# Fitting a minibinder to the helical face of an SRPBCC protein

A tryptophan stands beside an arginine on an otherwise largely hydrophobic helix of the target, a bacterial SRPBCC family protein. That helix and a second, leucine-rich one form much of the site for a 64-residue minibinder. None of these binders was made or tested, and all structures and binding effects are computed.

Target sequence: MAVLNVHERRIPAPAERVGALLDGLAGDDDPLWPLATWPRMGFDRGLRVGSRGGHGPIGYSVTDYVPGRWVRFRFSAPSGFDGYHEFTVGPEEEGGTVLRHVIAMRLHGSARLSWPLAFRWLHDALLEECLDRAVLAFEPARRGRRTWSPYVRLLRCLTSQTAARGKRSTPETWSCPTPAAREASASSASGR

Starting binder: MKFKFKSPKDFARQFFNDPEVRKEFKEKVKEVFGDDDEDGDDLEELFVEVIAELLKDFYGLDDN

Co-folded model of the target and the binder:
């Protein structure tokens, strides 16, 4: 099964400034990755060719890096993700600079189900938040228009349970769907 | 409210009891595979398998 997944946004800034955001990936104050709500991206030797890392259960290594312009990662996990993902910074144009993320891969084994039914939706939400952050870095007045779909809220709830317990053990720190429906049916076994 | 689960699959089944979860998942299955001919039991088992695999990837849990 072949995947081509593209997220892009025209960022209202010169290409050099957008490129600086790219170069900040996986750093201590990562300007693109939404650190408050998603597993951080990190590498054993930062953004340099040969570094190994990832985010959450998604593992990859840096295969190509042109500062300010392009970084490509080859997947190493989960099993069955056979390909790469990358960020590119386009040329400066009227209205700004396009920041683009691409996944190009073939899926093997159980990934042929887990990608289209689960990982894709988490990925799409994460990448749109990355692009929102890029816009907000230069136009803070454009904040606040994106929320998770009910399905993404569910997936985040399921995938954040152990992480929330690892960091904090309160139900309010879980990334769950809206409380009324979810509290009636599922969830929070731990009382306070 | 008690909150315990014995395995990733048991955890997933508890979530699949929610009508909104079933509706959302059914819509994704239809989007990926086309027309929806599946009944609730087949849909539940697909959900359980997908979520168990997801949880294995996120937490390293083995549900065998």
């Amino acid at each position: 099964m072949a995947v081509l997944n593209v997220h892009e946004r025209r960022i209202p800034a010169p290409a050099e400034r957008v490129g600086a955001l790219l170069d900040g990936l996986a750093g201590d104050d990562d300007p693109l990755w939404p650190l408050a709500t998603w597993p951080r991206m990190g590498f054993d030797r930062g953004l340099r060719v040969g570094s190994r890392g990832g985010h959450g259960p998604i593992g990859y290594s840096v295969t190509d890096y042109v500062p300010g312009r392009w970084v490509r990662f080859r997947f190493s996990a989960p099993s069955g993700f056979d390909g790469y993902h990358e960020f590119t910074v386009g040329p400066e144009e009227e209205g700004g600079t396009v920041l683009r993320h691409v996944i190009a891969m073939r899926l093997h084994g159980s990934a042929r189900l887990s990608w289209p039914l689960a990982f894709r939706w988490l990925h799409d939400a994460l990448l749109e938040e990355c692009l929102d952050r890029a816009v907000l870095a230069f136009e803070p007045a454009r904040r606040g228009r994106r929320t998770w779909s009910p399905y993404v809220r569910l997936l985040r709830c399921l995938t954040s349970q152990t992480a929330a317990r690892g960091k904090r053990s309160t139900p309010e720190t879980w990334s769950c769907p809206t409380p009324a429906a979810r509290e009636a049916s599922a969830s929070s076994a731990s009382g306070r | 409210m008690k909150f315990k689960f014995k395995s990733p699959k048991d955890f997933a089944r508890q979530f699949f009891n929610d009508p909104e979860v079933r509706k959302e998942f059914k819509e994704k299955v239809k989007e990926v595979f086309g027309d929806d001919d599946e009944d609730g039991d087949d849909l539940e088992e697909l959900f359980v398998e997908v979520i168990a695999e997801l949880l294995k990837d996120f937490y390293g849990l083995d549900d065998n």

Each round made replacements in the parent, the best design up to that point, and was compared with it. Replacements always refer to the binder. Residues numbered above 64 belong to the target, and lower-numbered target residues are labelled as such.

## Helix 3 and the flanking contacts of helix 2

Round 1 tried L54->Y + F58->M, both in the binder's third helix. L54 had rested against the target's A118, F119 and T159, and F58 against the target's P57, F119 and T159. The variant came out behind in the prediction. Y54 shifted to F119, L122 and L155, while M58 let go of F119. Hydrogen bonds from binder E53 to S110 and from binder Y59 to the Q161 backbone also disappeared. Losing a ring at 58 or burying a hydroxyl at 54 could each have been costly.

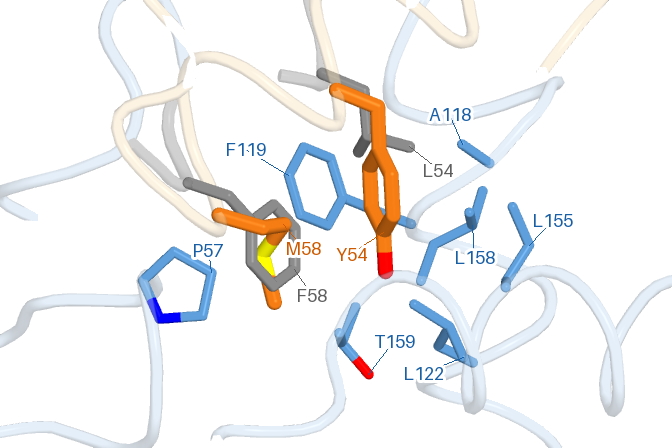
L54->Y + F58->M near target P57, A118, F119, L122, L155 and T159, with old side chains gray, new ones orange and target residues blue. These views use one predicted model apiece and draw its polar contacts as dashes; the text follows the consensus of the predictions, so the two can differ.

Round 2 combined F25->M + E31->R + Y59->W. In helix 2, F25 had touched L117 and Y151, and E31 had touched W121. Y59, in helix 3, had lain against T159 and hydrogen-bonded to the backbone of L158 and Q161. Predicted binding was far weaker, and no reliable pose emerged. Arginine may have been repelled by the target's R120, and tryptophan lacks tyrosine's hydroxyl, but the three effects could not be separated.

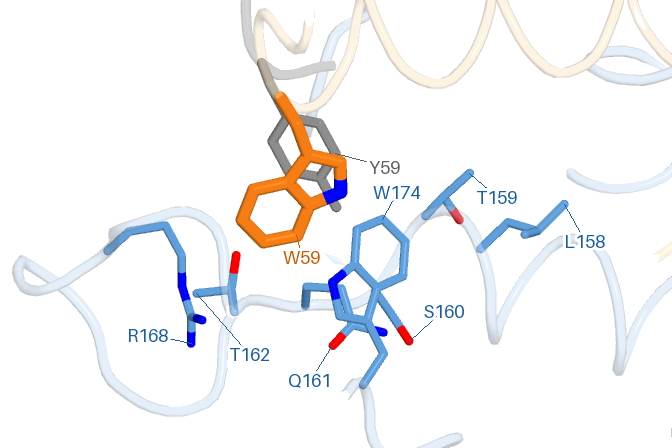
Y59->W with target L158, T159, S160, Q161 and W174.

In round 3 the replacements were N17->K + V32->S. N17, in helix 1, had no consistent target contact, whereas V32, in helix 2, leaned on P116 and L117. The pair gave a predicted gain and became the parent. K17 stayed clear of the target, and S32 kept only P116. Nearby, binder V29 reached L117 and F33 reached P116, while L61 met T170. A smaller side chain at 32 may have let its neighbours settle closer, although the lysine's charge could also have contributed.

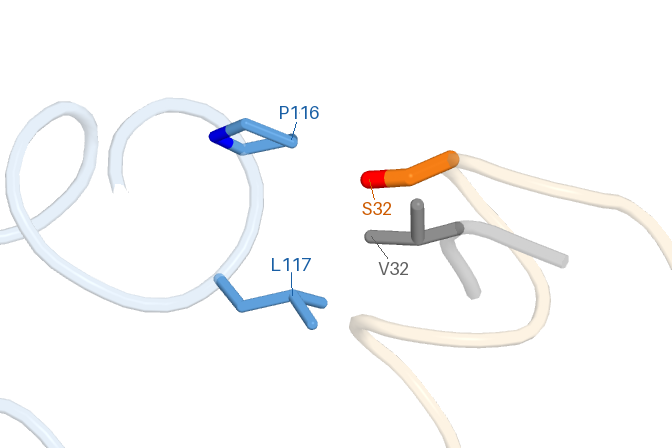
V32->S beside target P116 and L117.

Round 4 shortened two acids in helix 2 with E20->D + E31->D. E20 had sat near the like-charged E183, and E31 had formed a salt bridge with R120 while touching W121. Predicted binding was essentially unchanged, so the parent stayed. D20 met P179 and binder E24 picked up P150, but D31 lost the salt bridge and only grazed W121. Relief from repulsion may have offset the lost attraction.

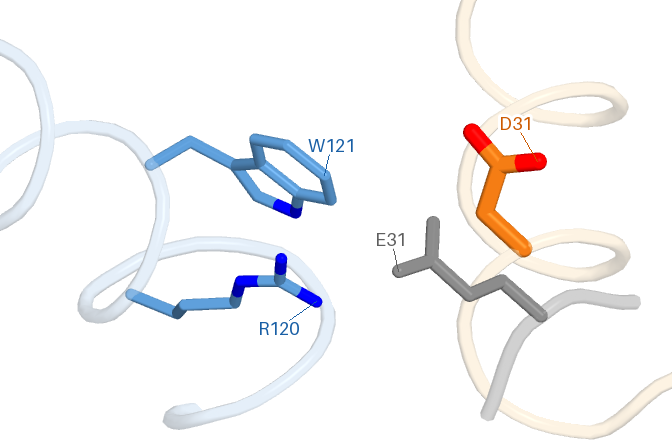
E31->D next to target R120 and W121.

## The hydrophobic surface around F119 and L158

Round 5 brought F15->L + F58->W. F15, in helix 1, had contacted L154 and C176, and F58 had lain among the target's P57, F119, L122 and T159. This design came out ahead in the prediction, and both replacements were carried forward. L15 sat against L154 and L158. W58 retained the phenylalanine's partners and added a hydrogen bond to the T159 backbone, while binder S32 gained one to the P116 backbone. An indole offers both a broad hydrophobic face and a hydrogen-bond donor, which plausibly suited this spot, though L15 may share the credit.

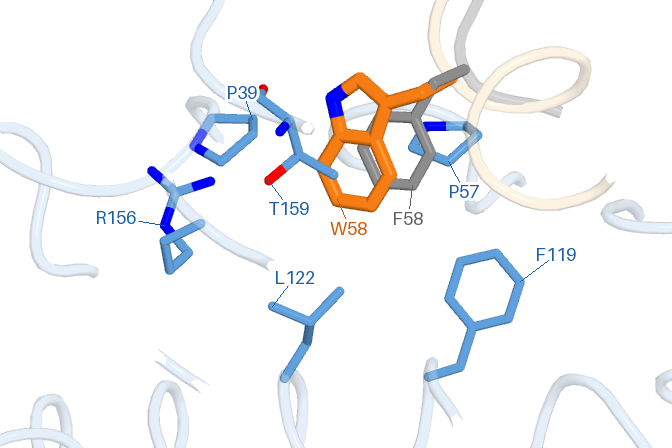
F58->W among target P57, F119, L122 and T159.

Round 6 tested E53->L + L54->F. E53 had only brushed S110, and L54 had contacted A118, F119 and T159. The prediction hardly moved, and neither replacement was kept. L53 lay against S110 and L113, and F54 extended its reach to L122 and L155, while binder F33 lost L113. There was apparently room for a ring at 54, but the added contact brought no evident benefit.

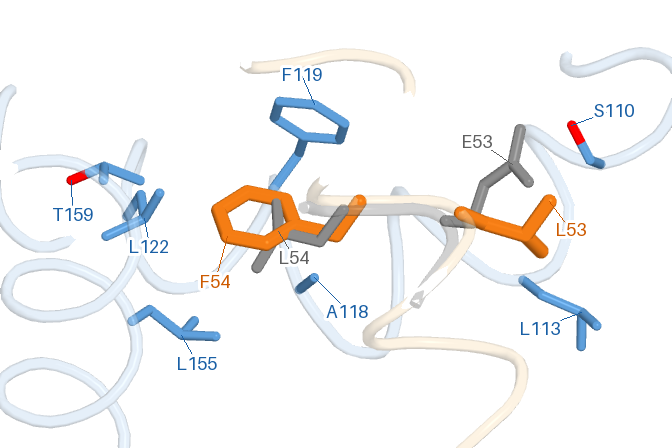
E53->L + L54->F with target S110, L113, A118, F119, L122, L155 and T159.

Round 7 paired Y59->L + L61->K. In the parent, Y59 hydrogen-bonded to the backbone of L158, S160 and Q161 and nestled against L158, T159, Q161 and W174. L61, in the following loop, touched T170. The result was a large predicted loss. Neither new residue held a lasting contact, and binder W58 came away from F119 and L122. Leucine has neither tyrosine's ring nor its hydroxyl, so this end of the binder probably lost an anchor, with K61 perhaps adding to the damage.

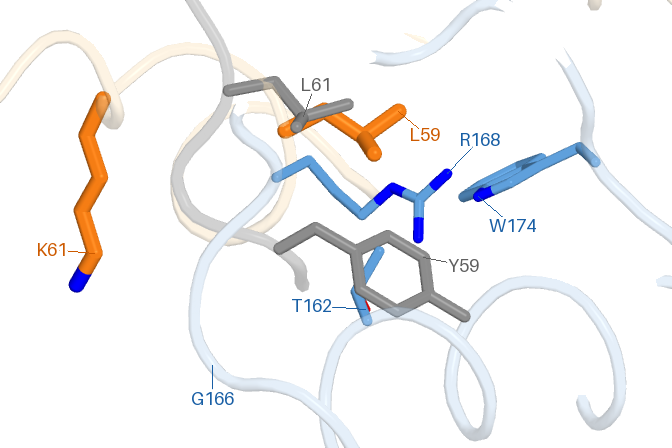
Y59->L + L61->K near target T162, G166, R168 and W174, with the old binder laid onto the new pose.

Round 8 joined E20->D + L54->F. In this parent E20 had no regular partner, and L54 still met A118, F119 and T159. The variant and parent were about level in the prediction, so the parent remained. D20 skimmed P179 and A180, F54 added L122, and binder Y59 gained a hydrogen bond to the T159 backbone. As in round 6, leucine and phenylalanine seemed roughly interchangeable at 54.

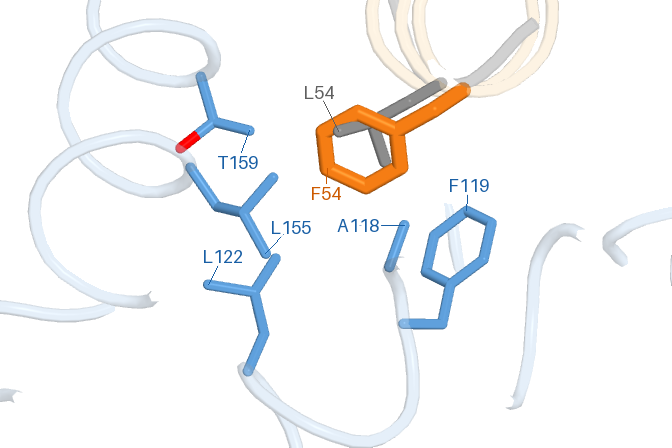
L54->F beside target A118, F119, L122, L155 and T159.

Round 9 introduced E31->Q + L54->D. E31 had paired with R120 and touched W121, while L54 occupied the surface formed by A118, F119 and T159. The variant fell far behind in the prediction and had no dependable pose. Burying a carboxylate among hydrophobic groups strips it of water with little in return, making D54 the likelier cause, although Q31 also gave up a charge pair.

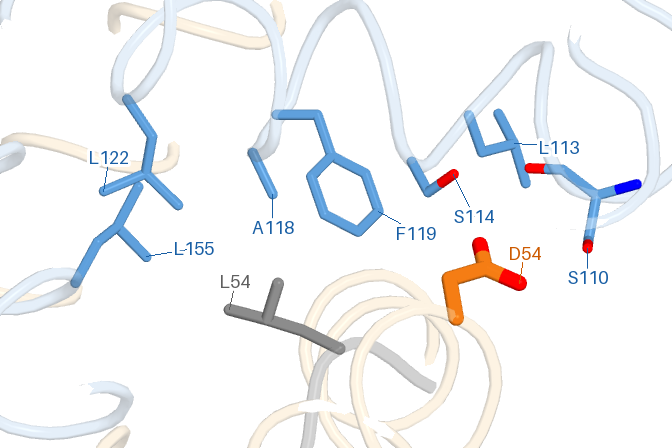
L54->D near target S114, A118, F119, L122 and L155, with the variant laid onto the earlier design's pose.

For round 10 the replacements were E53->K + L54->S, at the glutamate that grazed S110 and the leucine that covered A118, F119 and T159. Predicted binding was much weaker. K53 did reach S110, but S54 made only glancing contact with S114 and A118, and binder E24 lost P150. Serine was probably too small and polar to cover F119, though the charge reversal at 53 may also have mattered.

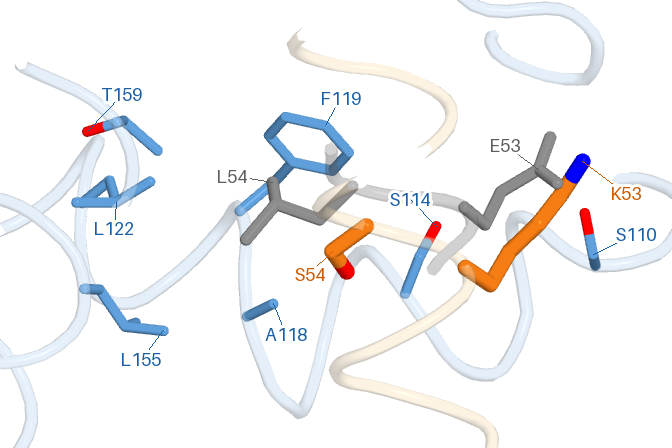
E53->K + L54->S with target S110, S114, A118, F119 and T159.

Round 11 tried F11->Y + S32->P + Y59->E. F11, in helix 1, had touched L158, W174 and C176. S32 had hydrogen-bonded to the P116 backbone, and Y59 to the backbone of L158, S160 and Q161. A large predicted loss followed, with no trustworthy pose to inspect. Proline can distort a helix and cannot donate a hydrogen bond, and glutamate is a poor partner for backbone carbonyls. Either could explain the result, leaving the effect of Y11 unknown.

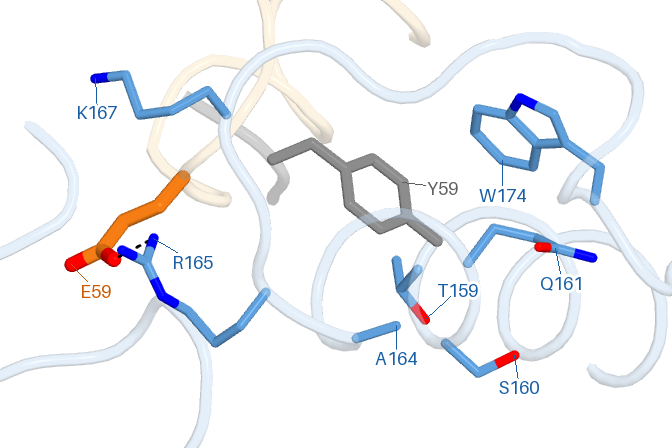
Y59->E near target T159, S160, Q161 and W174.

## The edges of the site, near Y151, P116 and C176

Round 12 combined E24->D + E31->D + E53->L. E24, in helix 2, had rested on P150 and Y151, E31 had engaged R120 and W121, and E53 had scarcely reached S110. Predicted binding was stronger, and all three entered the new parent. D24 kept its neighbours and added hydrogen bonds to S149 and the Y151 backbone, and binder K28 also bonded to S149. This time D31 preserved the salt bridge, while L53 settled against S110.

A short carboxylate is well suited to accepting hydrogen bonds at the start of a helix, where Y151 lies. Because D31 and L53 had each appeared in a neutral round, D24 was the likeliest contributor, but it was never tested alone.

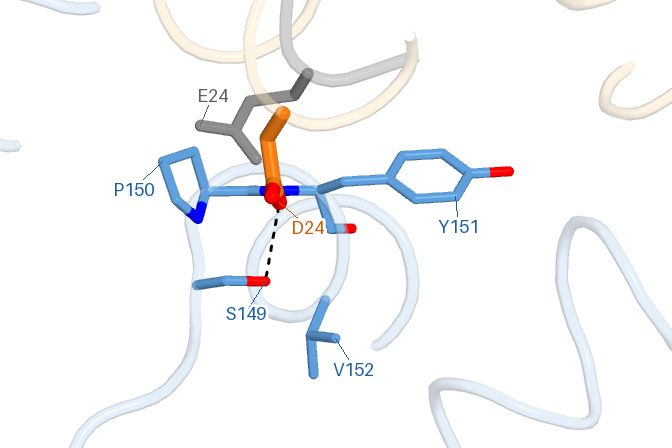
E24->D beside target S149, P150, Y151 and V152.

Round 13 made the replacements F33->N + I51->L. F33, in helix 2, had covered P116 and L117, and I51, in helix 3, had touched L158. The design came out far behind in the prediction. L51 still met L158, but N33 found no stable partner, and binder S32 lost a hydrogen bond it had been making to R120. Removing the hydrophobic cover from P116 and L117 was the more probable cause.

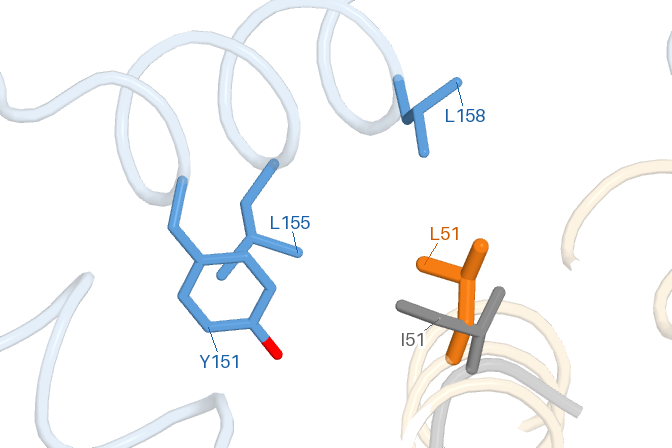
I51->L with target Y151, L155 and L158.

Round 14 applied D24->P + F25->K. D24 had hydrogen-bonded to S149 and the Y151 backbone, and F25 had bridged L117 and Y151. Predicted binding was far weaker, and the complex could not be placed with confidence. Proline would remove those hydrogen bonds and might bend helix 2, while lysine would put a charge between hydrophobic side chains. Either could have been enough.

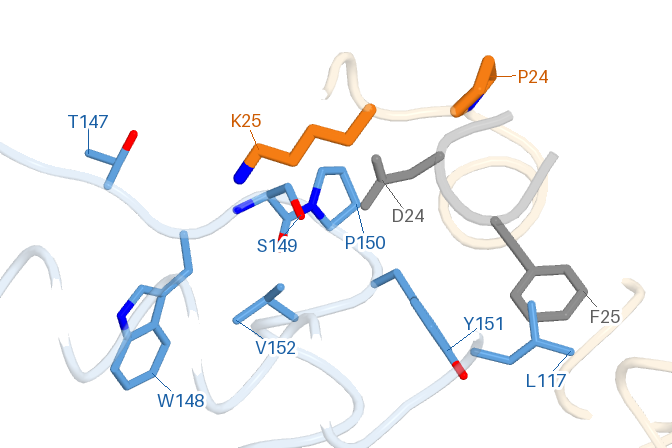
D24->P + F25->K near target L117, S149, P150 and Y151, with the variant laid onto the earlier design's pose.

In round 15, L15->Y + D31->N altered the leucine on L154 and L158 and the aspartate that engaged R120 and W121. There was no clear predicted gain or loss, and the parent was retained. Y15 left L158 but kept L154, reached P179, and hydrogen-bonded to the backbone of C176 and P177. N31 still touched W121 and hydrogen-bonded to R120, suggesting that a full charge was not essential. Contacts lost elsewhere, including binder V21 with L154 and W58 with L158, may have cancelled the new ones.

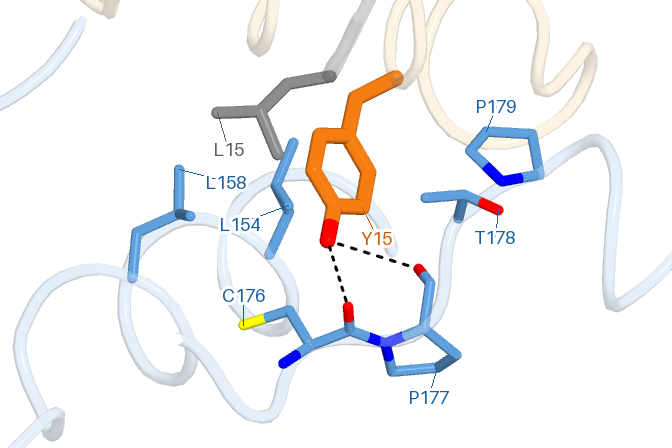
L15->Y among target L154, L158, C176, P177 and P179.

Round 16 tested E20->F + F33->L. E20 had touched P150 close to the like-charged E183, and F33 had lain over P116 and L117. The prediction stayed about the same, so the parent stood. F20 kept P150, and L33 kept both of the phenylalanine's partners. Taken with round 13, this suggested that position 33 needed a hydrophobic side chain but not necessarily a ring.

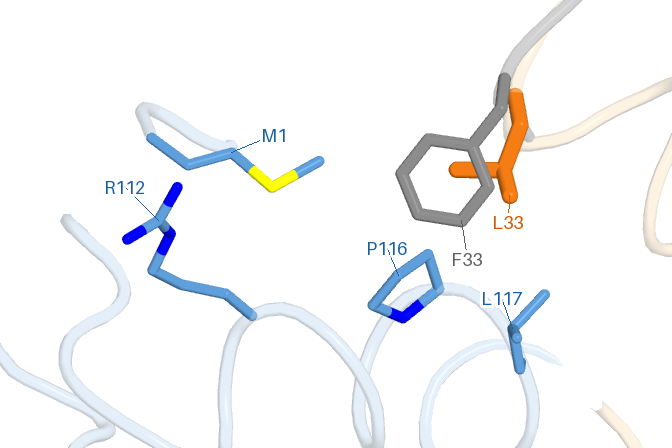
F33->L beside target M1, R112, P116 and L117.

## The interface as a whole

The best design came from round 12 and carried F15->L + N17->K + E24->D + E31->D + V32->S + E53->L + F58->W. Its predicted binding was far stronger than that of the starting binder, and its interface was modelled with confidence.

Final binder: MKFKFKSPKDFARQLFKDPEVRKDFKEKVKDSFGDDDEDGDDLEELFVEVIALLLKDWYGLDDN

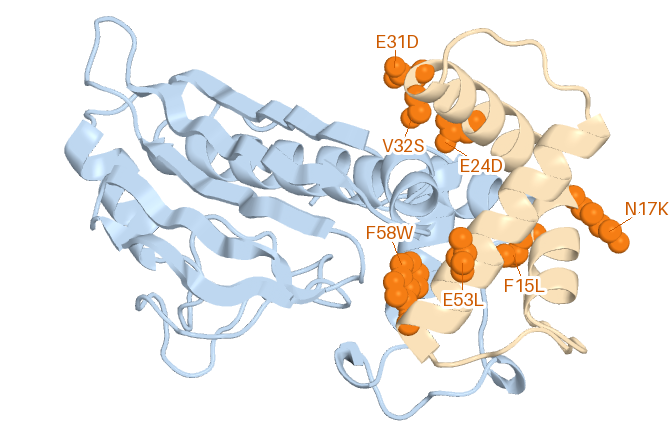
The final complex, with the target pale blue, the binder pale orange and the side chains that differ from the start shown as orange spheres.

Every round changed several residues, so preferences at single positions remain inferences. The predictions favor a continuous hydrophobic face, with binder F25 across the target's L117 and Y151, phenylalanine or leucine at 33 over P116 and L117, and leucine or phenylalanine at 54 against A118 and F119. Binder F11, L15 and I51 covered the target's L158 in the best design. At the end of helix 3, the predictions favor tryptophan at 58, between the target's P57, F119 and T159, and tyrosine at 59, bonding to the backbone around L158 and Q161.

At the edges they favor short polar side chains: aspartate at 24 for S149 and the Y151 backbone, serine at 32 beside P116, and an acid or asparagine at 31 facing R120 and W121. Positions 15 and 20 appeared tolerant of the changes tried. The predictions argue against charged or small polar residues at 25, 33 and 54, against proline in helix 2, and against replacing Y59, since every variant with one of those changes came out far behind.